Nanobody variants against ribosomal protein uL22

The target is large ribosomal subunit protein uL22: MKAIAKYKYAKSSAQKIRLVANLIRNKSVYEANNILENSNKKSARLIKKLLNSAVANAKHNNKMKSEKLKVYSIFVDEGSRFKRIIPRAKGHADNILKRTSHITLVISD

Starting nanobody, numbered sequentially along the chain: QLQLVESGGGLVQAGGSMRLSCAASRNVDFVYMGWHRQAPGKQRELVAKIVVDDPDYADSVKGRFTISRDNTKNTVYLQMNSLKVEDTAVYYCAATARYTGQTYWGQGTQVTVSS

Computed backbone of the complex, before any changes:
Amino acid sequence: MKAIAKYKYAKSSAQKIRLVANLIRNKSVYEANNILENSNKKSARLIKKLLNSAVANAKHNNKMKSEKLKVYSIFVDEGSRFKRIIPRAKGHADNILKRTSHITLVISD
Amino acid sequence: QLQLVESGGGLVQAGGSMRLSCAASRNVDFVYMGWHRQAPGKQRELVAKIVVDDPDYADSVKGRFTISRDNTKNTVYLQMNSLKVEDTAVYYCAATARYTGQTYWGQGTQVTVSS
């Protein structure tokens, strides 16, 4: 049995998120939590929130036992970019484009 | 080494139907398979995807297109009904390997819908 969780429009590049995602793919939820807890990266915090949500959904909706859960897969897609305005002198403002990402996490027992 | 090969494209009249196929050159456990398209002068866009067994569609094709995959999970299909001229594009297959998280792309197949 599998549960899917998604985190859309994460404010980080796909490349940065994949570095952490690759560490937890195919790990047990226990191992994955340890890896994420011991990382100070923003991507680890994002993925940890997603993992907690996926585990909660698996337990509630699918009645899966948490001690048997593993990260079946995790992958990252590039999302749309968003505009950010930087104030400048003399009433001017600059625009920059920031990357976003979509994270898909699949948990199985 | 892994190749995704699209087939089934061609010319069709508006209102018609067409089925695209995409086969992987070897047996891989794909967690994701999907179709994207790129019309001339436009950015590539997602058309339909399936994660494990859960399909999802772009709003522009809902109710007209159906994604499916076979039991071997190395082939994905796109059934396209009620085709419109706006559906004219090169259609690309994409698949993500479960174990590595790596995404592979096909070279594309042309779909042309004439009025």
């Amino acid at each position: 049995m599998k549960a899917i969780a998604k985190y859309k429009y994460a404010k980080s590049s796909a490349q940065k998120i994949r570095l952490v995602a690759n560490l937890i793919r195919n790990k047990s939820v226990y191992e994955a939590n340890n890896i994420l807890e011991n990382s100070n990266k923003k991507s680890a915090r994002l993925i940890k929130k997603l993992l907690n949500s996926a585990v909660a959904n698996a337990k509630h909706n699918n009645k899966m036992k948490s001690e048997k859960l593993k990260v079946y897969s995790i992958f990252v897609d590039e999302g749309s970019r968003f505009k950010r305005i930087i104030p400048r002198a003399k009433g001017h403002a600059d625009n920059i484009l920031k990357r976003t990402s979509h994270i898909t996490l699949v948990i199985s027992d | 080494q892994l190749q995704l090969v699209e087939s089934g494209g061609g010319l069709v009249q508006a209102g018609g139907s067409m089925r695209l196929s995409c086969a992987a050159s070897r047996n891989v456990d794909f967690v994701y398979m999907g179709w994207h398209r790129q019309a001339p002068g436009k950015q590539r866009e997602l058309v339909a995807k399936i994660v494990v067994d859960d399909p999802d569609y772009a709003d522009s094709v809902k109710g007209r297109f159906t994604i499916s995959r076979d039991n071997t999970k190395n082939t994905v299909y796109l059934q396209m009904n009620s085709l419109k001229v706006e559906d004219t594009a090169v259609y690309y297959c994409a698949a993500t390997a479960r174990y590595t998280g790596q995404t592979y792309w096909g070279q594309g197949t042309q779909v042309t819908v004439s009025s």

All structures and effects described here are predictions from a model, and none has been checked by experiment.

1. Asp29Phe + Val31Asn changes the binder's CDR1, where Asp29 only grazes target Tyr72 and Val31 rests against target Tyr72, Ser73 and Phe75. The predicted effect is strongly negative, and the starting design stays. The model finds no reliable binding position for the variant. A polar amide probably suits the aromatic patch less well than valine does, although the two mutations cannot be judged separately.

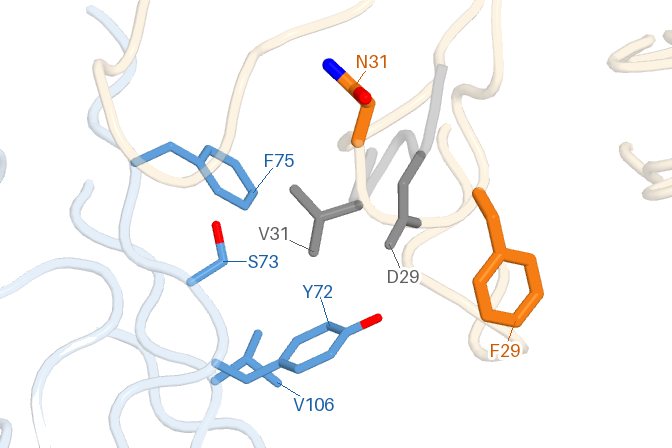
Asp29Phe + Val31Asn overlaid on the earlier pose near target Tyr72, Ser73 and Phe75, with old side chains gray, new ones orange and target residues blue. Each close-up shows one of several predicted models, with close polar atoms joined by dashes; the text follows the consensus of the predictions, so the two can differ.

2. Gly101Asp adds a side chain in CDR3, where the glycine lightly brushes target Arg25, Ile74 and Phe75. This is expected to hurt badly and is dropped. No convincing complex forms in the model. Although target Arg25 offers an opposite charge, there may be too little room for a side chain, or the loop may need glycine's flexibility.

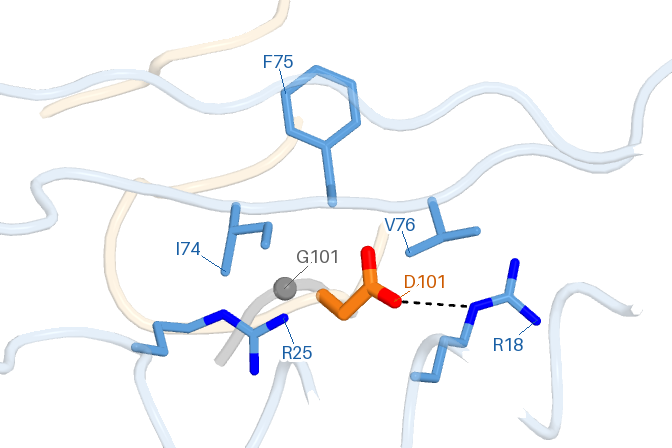
Gly101Asp beside target Arg25, Ile74 and Phe75.

3. Gly101Glu puts a longer acid in place of the same glycine, next to target Arg25, Ile74 and Phe75. By the model, this variant is far less likely to bind than the start. Its placement is uncertain. Since both acids fare alike, the trouble probably lies in added bulk, charge or lost flexibility, which extra reach does not fix.

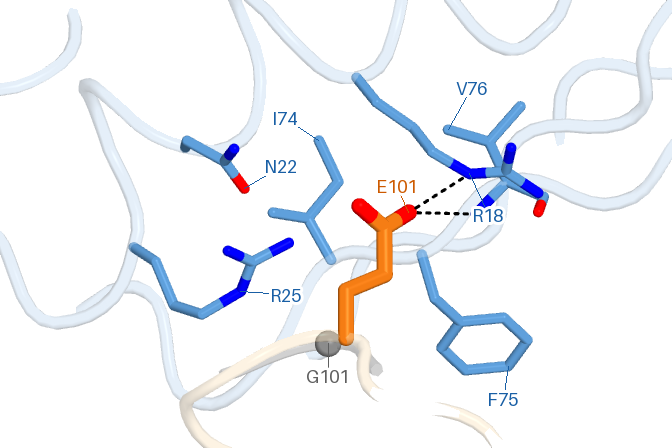
Gly101Glu with target Asn22, Arg25, Ile74 and Phe75.

4. Val52Leu + Tyr99Trp enlarges two binder residues. Val52 in CDR2 sits against target Lys2, Ile4 and Val106, while Tyr99 in CDR3 leans on target Asn26 and hydrogen-bonds to it through the backbone. The pair is predicted to be very damaging and is not kept. The model cannot place the binder with confidence. Either larger side chain might crowd its site, but which one matters is unresolved.

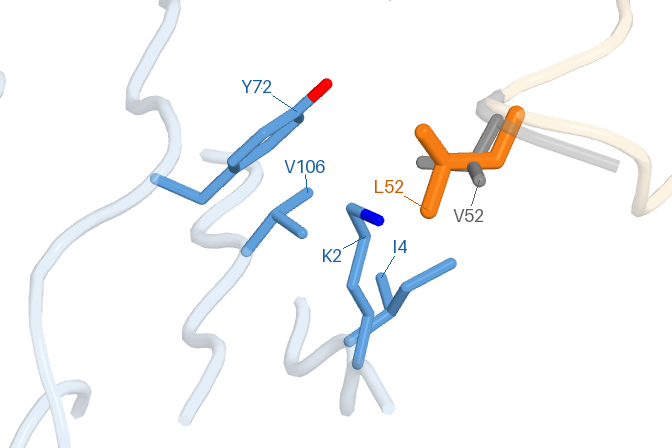
Val52Leu among target Lys2, Ile4, Tyr72 and Val106.

5. Tyr99Leu replaces the CDR3 ring that lies against target Asn26 with a branched aliphatic group. The mutation is predicted to be tolerated, with no real gain, so the start remains the best design so far. Leu99 keeps the backbone hydrogen bond to target Asn26 but loses the packing, which suggests that the ring contributes little.

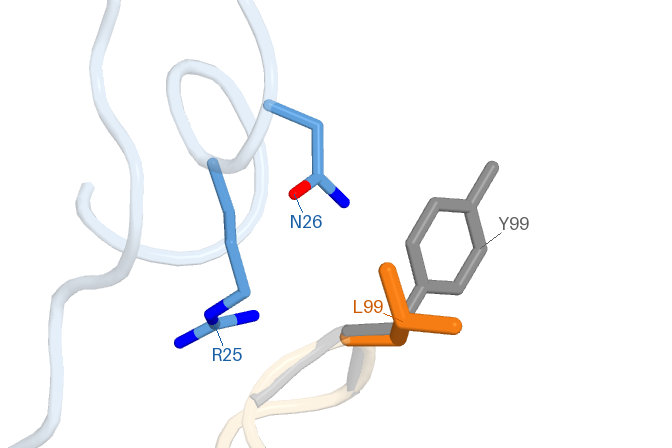
Tyr99Leu next to target Arg25 and Asn26.

6. Val31Gln alters the CDR1 valine nestled against target Tyr72, Ser73 and Phe75. A large negative effect is predicted, and valine stays. The variant has no dependable docked arrangement. Glutamine is longer and more polar, and it probably cannot reproduce the close fit of a compact hydrophobic group against these aromatic rings.

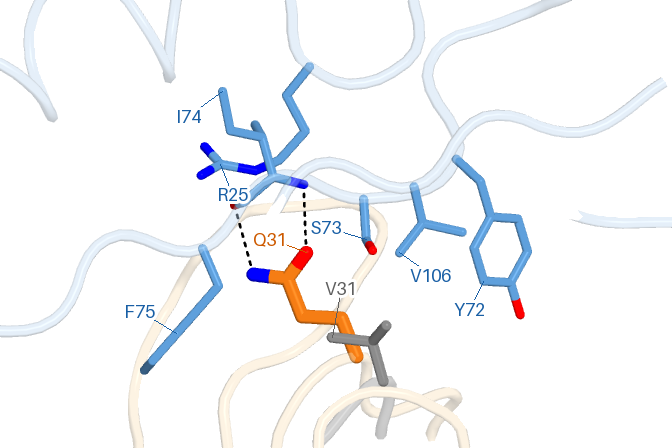
Val31Gln with target Tyr72, Ser73, Phe75 and Val106.

7. Tyr32Glu + Asp54Glu spans two binder loops. Tyr32 in CDR1 lies on target Phe75, and Asp54 in CDR2 makes only marginal contact with target Ile4. Together the mutations are expected to hurt severely, and neither is retained. No trustworthy pose emerges. Trading a ring for a charge is the more drastic change, but this variant alone cannot assign the blame.

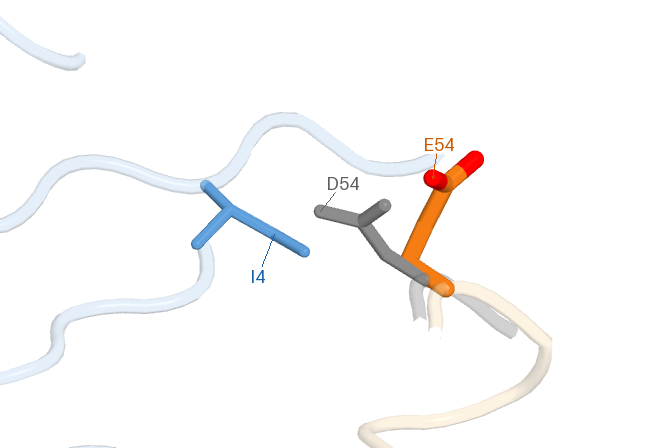
Asp54Glu near target Ile4, superimposed on the earlier pose.

8. Tyr32Glu now comes alone, replacing the binder ring that contacts target Phe75. The model makes binding far less likely than for the start, and again settles on no clear complex. This mutation is therefore enough to cause a large loss without Asp54Glu. A plausible reason is that its carboxylate lands beside the target's hydrophobic Phe75 and is repelled by nearby target Asp77.

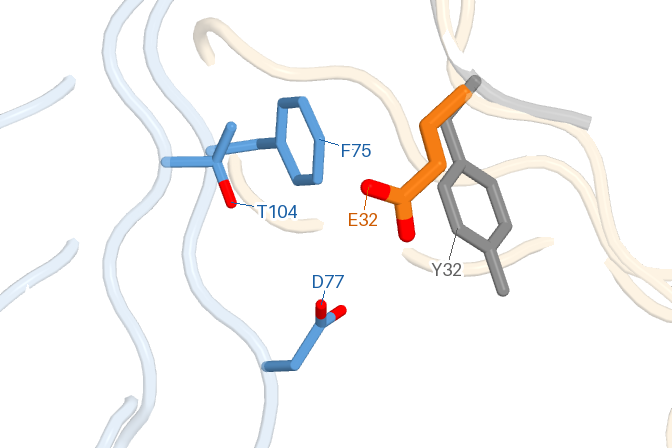
Tyr32Glu laid onto the earlier pose, with target Phe75, Asp77 and Thr104.

9. Tyr99Asn puts a small amide in CDR3, where tyrosine has both packing and a backbone hydrogen bond with target Asn26. The predicted effect is positive, and this variant becomes the best design so far. Asn99 only skims target Arg25 and Asn26, so the contacts do not explain the gain. Asparagine is common in turns and may suit the shape of the loop.

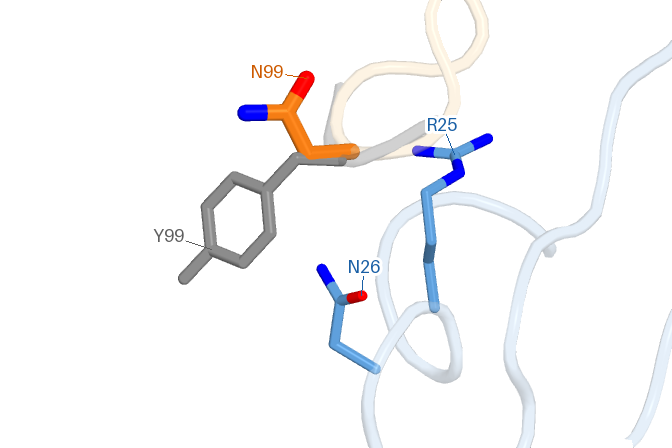
Tyr99Asn alongside target Arg25 and Asn26.

10. Lys49Arg + Thr96Ile is made on the Asn99 design. Binder Lys49 in CDR2 sits close to the like charge of target Lys6, and Thr96 in CDR3 touches target Phe75. The combination is predicted to be advantageous, and both mutations are carried forward. Arg49 is still near target Lys6 but forms a salt bridge with target Asp77, while Ile96 keeps the contact with Phe75. The new charge pair, the more hydrophobic packing or both could account for the gain.

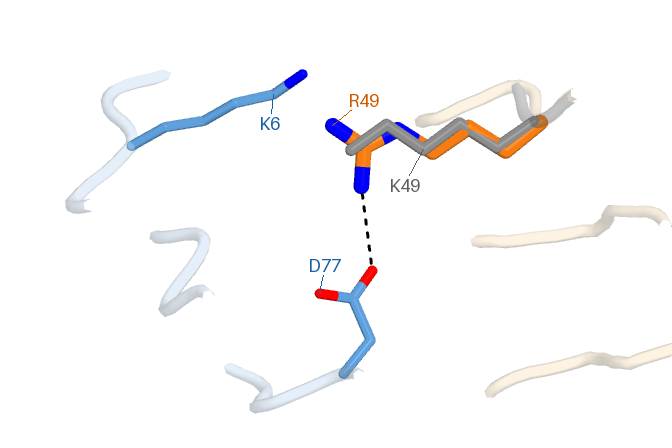
Lys49Arg with target Lys6 and Asp77, the previous binder overlaid on the new pose.

11. Arg98Trp changes a CDR3 arginine that hydrogen-bonds to target Asn26 and to the backbone of target Tyr72. It also lies along Tyr72, and its own backbone bonds to target Ser73. Relative to the best design so far, the mutation is expected to hurt greatly, so arginine stays. The binder's position becomes uncertain. A rigid, bulky indole probably cannot fit where the slender arginine makes its polar contacts.

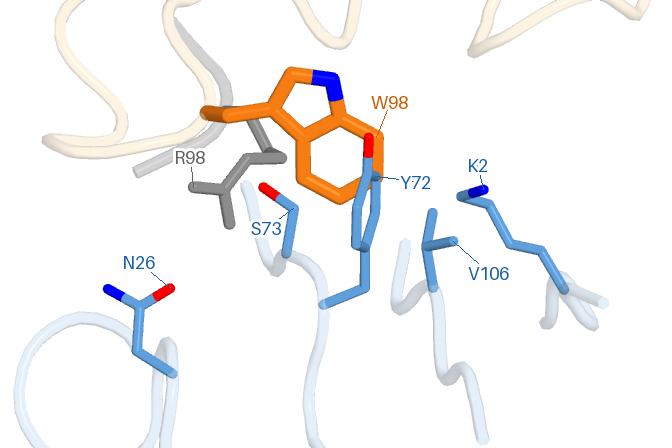
Arg98Trp superimposed on the earlier pose near target Asn26, Tyr72 and Ser73.

12. Val31Gln is tried on the updated binder, in which Val31 contacts target Ser73 and Phe75. It is predicted to be highly damaging and is discarded. As before, the model offers no credible pose. The gains elsewhere evidently do not offset what looks like a poor fit for a long polar side chain.

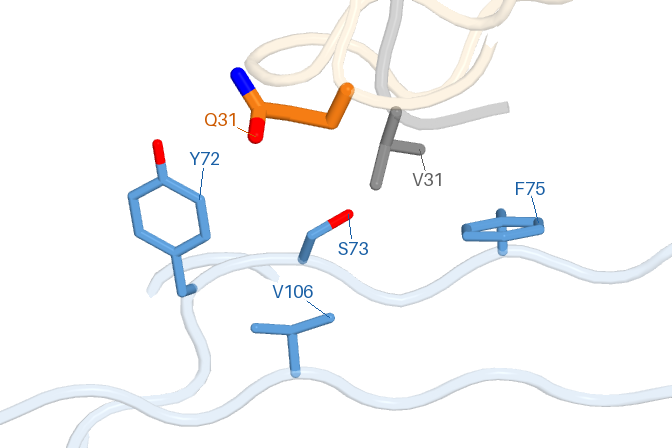
Val31Gln beside target Tyr72, Ser73, Phe75 and Val106.

13. Asp56Glu + Thr100Gln lengthens two binder side chains. Asp56 in CDR2 scarcely reaches target Lys6, and Thr100 in CDR3 makes a backbone hydrogen bond to target Arg25. The predicted effect is strongly negative, and the pair is dropped. Glu56 gains a salt bridge with target Lys6, binder Asp29 bonds to target Tyr72, and binder Val52 meets target Ile4. In CDR3, however, Gln100 hardly contacts Arg25, Asn99 loses a backbone bond to target Asn26, and Arg98 loses its bond to the Tyr72 backbone while nearing the positive target Lys70. Disturbing this loop seems to outweigh the added contacts.

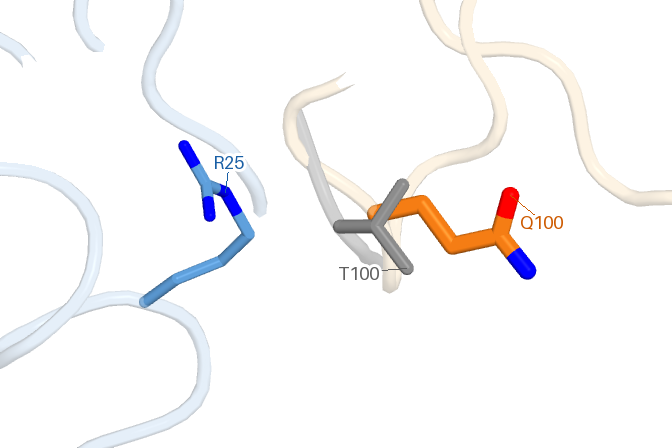
Thr100Gln next to target Arg25.

14. Tyr32Lys places a positive charge in CDR1, where tyrosine rests on target Phe75. By the model, binding is about as likely as before, and the best design so far is unchanged. Lys32 still touches Phe75 and forms a salt bridge with target Asp77, and binder Val52 picks up target Ile4. Meanwhile binder Arg49 loses its own bridge to Asp77 and sits near the like charge of target Lys8. One salt bridge appears simply to replace another.

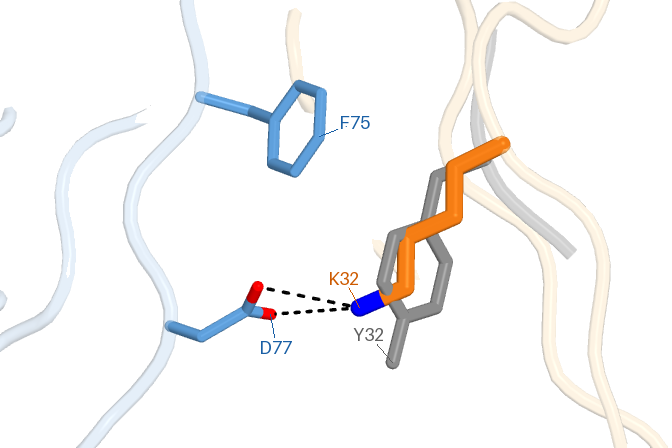
Tyr32Lys with target Phe75 and Asp77.

15. Tyr32Ser swaps the same ring on target Phe75 for a small hydroxyl side chain. This is expected to help greatly, and the variant becomes the best design so far. Ser32 maintains contact with Phe75, and binder Arg49 is no longer close to target Lys6. A small neutral residue may leave Arg49 room to pair with target Asp77 away from that repulsion, without competing as lysine seems to or adding a negative charge as glutamate does.

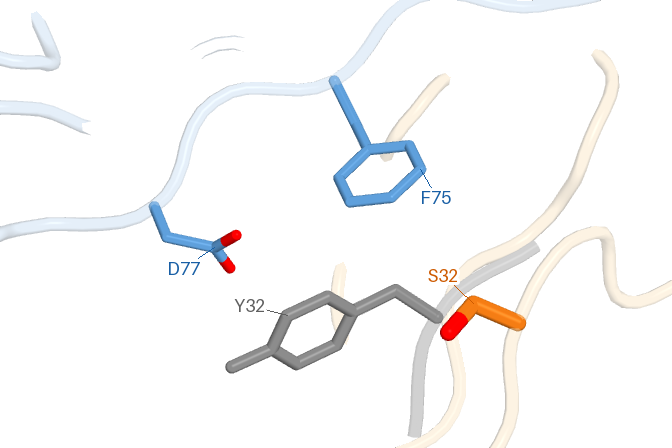
Tyr32Ser with target Phe75 and Asp77.

16. Thr100Gln is made alone on the Ser32 design, at the CDR3 residue whose backbone bonds to target Arg25. The variant is less likely to bind, by the model, and threonine is kept. Gln100 preserves that bond, but neighboring Asn99 loses its backbone bond to target Asn26, as in variant 13. The branched threonine may help hold the loop in shape.

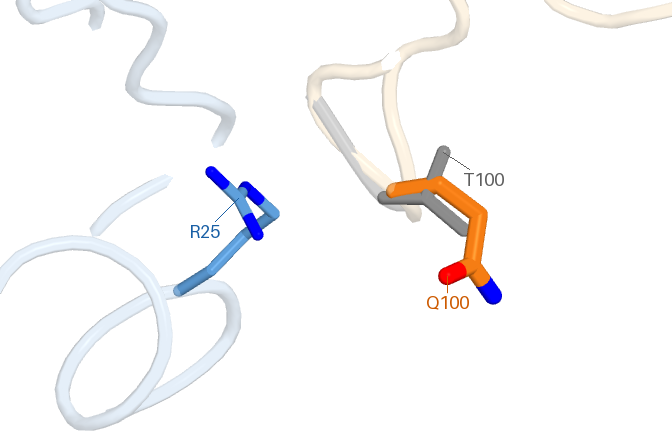
Thr100Gln beside target Arg25.

17. Asp56Trp replaces a CDR2 aspartate that now forms salt bridges with target Lys6 and Lys8. The predicted effect is roughly neutral, and the mutation is not adopted. Trp56 makes no lasting contact with the target. Losing the bridges costs little, perhaps because charge pairs exposed to water bring only a small net benefit.

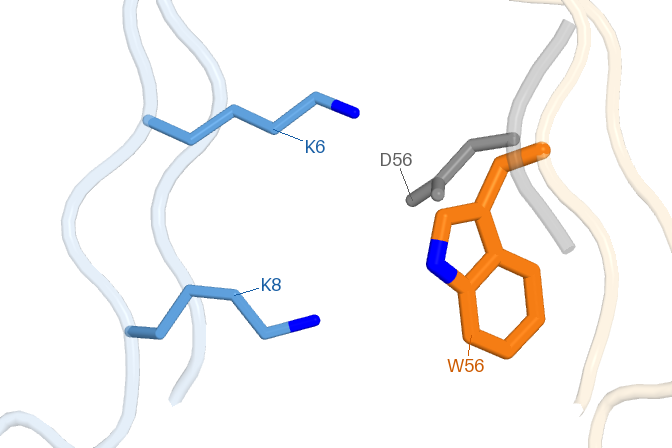
Asp56Trp near target Lys6 and Lys8.

18. Arg98His shortens the CDR3 residue that engages target Asn26, Tyr72 and Ser73. The change is predicted to be damaging, and arginine remains. His98 retains the interactions with Tyr72 and Ser73 but lacks the hydrogen bond to Asn26. Elsewhere, binder Asp29, Val31 and Val52 gain contacts with target Tyr72, Val106 and Ile4, respectively, and binder Asp56 loses its bridge to target Lys6. Since that bridge seems dispensable in variant 17, the lost reach to Asn26 is the likelier cause.

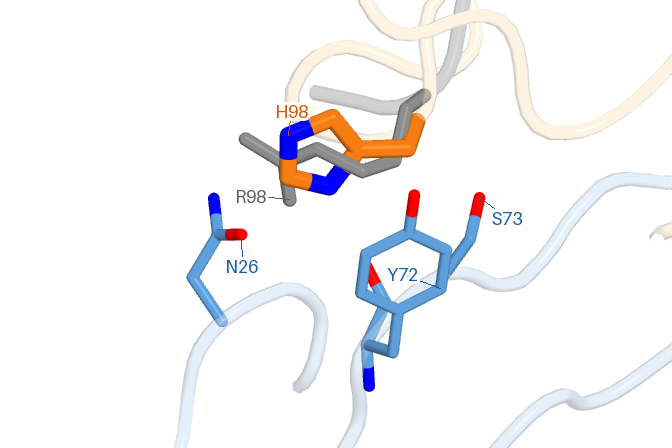
Arg98His among target Asn26, Tyr72 and Ser73.

19. Val31Gly + Val51Pro changes two binder valines. Val31 in CDR1 contacts target Tyr72, Ser73 and Phe75, and Val51 in CDR2 contacts target Ile4 and Phe75. The pair is expected to hurt severely and is rejected. The model yields no well-defined complex. Glycine removes a hydrophobic side chain and proline may distort CDR2, so either could undo the packing around Phe75.

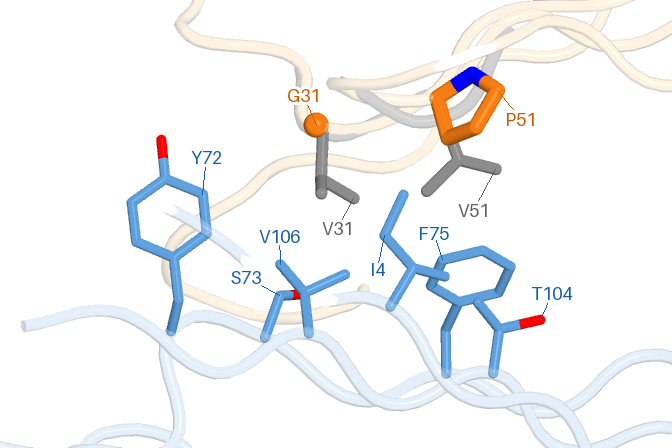
Val31Gly + Val51Pro overlaid on the earlier pose, with target Ile4, Tyr72, Ser73 and Phe75.

The best design overall carries Tyr32Ser + Lys49Arg + Thr96Ile + Tyr99Asn. By the model, it is far more likely to bind than the start, and its interface is predicted with confidence.

Final sequence: QLQLVESGGGLVQAGGSMRLSCAASRNVDFVSMGWHRQAPGKQRELVARIVVDDPDYADSVKGRFTISRDNTKNTVYLQMNSLKVEDTAVYYCAAIARNTGQTYWGQGTQVTVSS

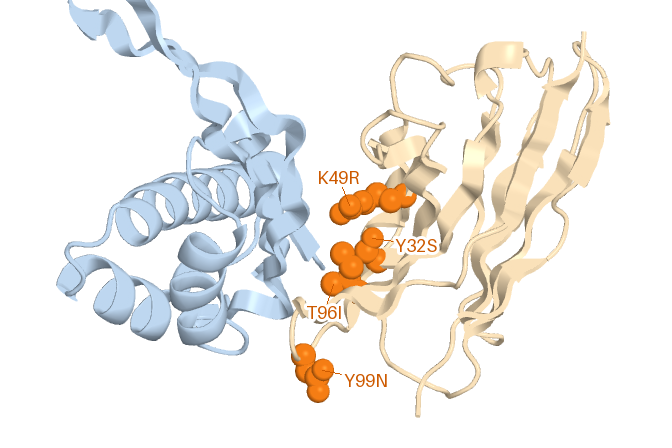
The final complex, with the target pale blue, the binder pale orange and side chains that differ from the start as orange spheres.

The predictions favor a binder that covers the target's strands around Phe75 with compact side chains. Binder Val31, Val51 and Ile96 provide hydrophobic contact with that ring, and Val52 extends the patch to target Lys2 and Val106. At binder position 32, small neutral serine is clearly preferred to tyrosine or lysine. Binder Arg49 pairs with target Asp77, although its benefit is not separated from that of Ile96.

In CDR3, the predictions favor a loop that hydrogen-bonds to target Arg25, Asn26, Tyr72 and Ser73, largely through backbone atoms. Of the residues tried, it does best with the long polar Arg98, the small Asn99, the branched Thr100 and the flexible Gly101. Salt bridges from binder position 56 appear optional. The changes to avoid in the binder, by the model, are glutamine at 31 or 100, an acid at 32 or 101, and a ring in place of Arg98.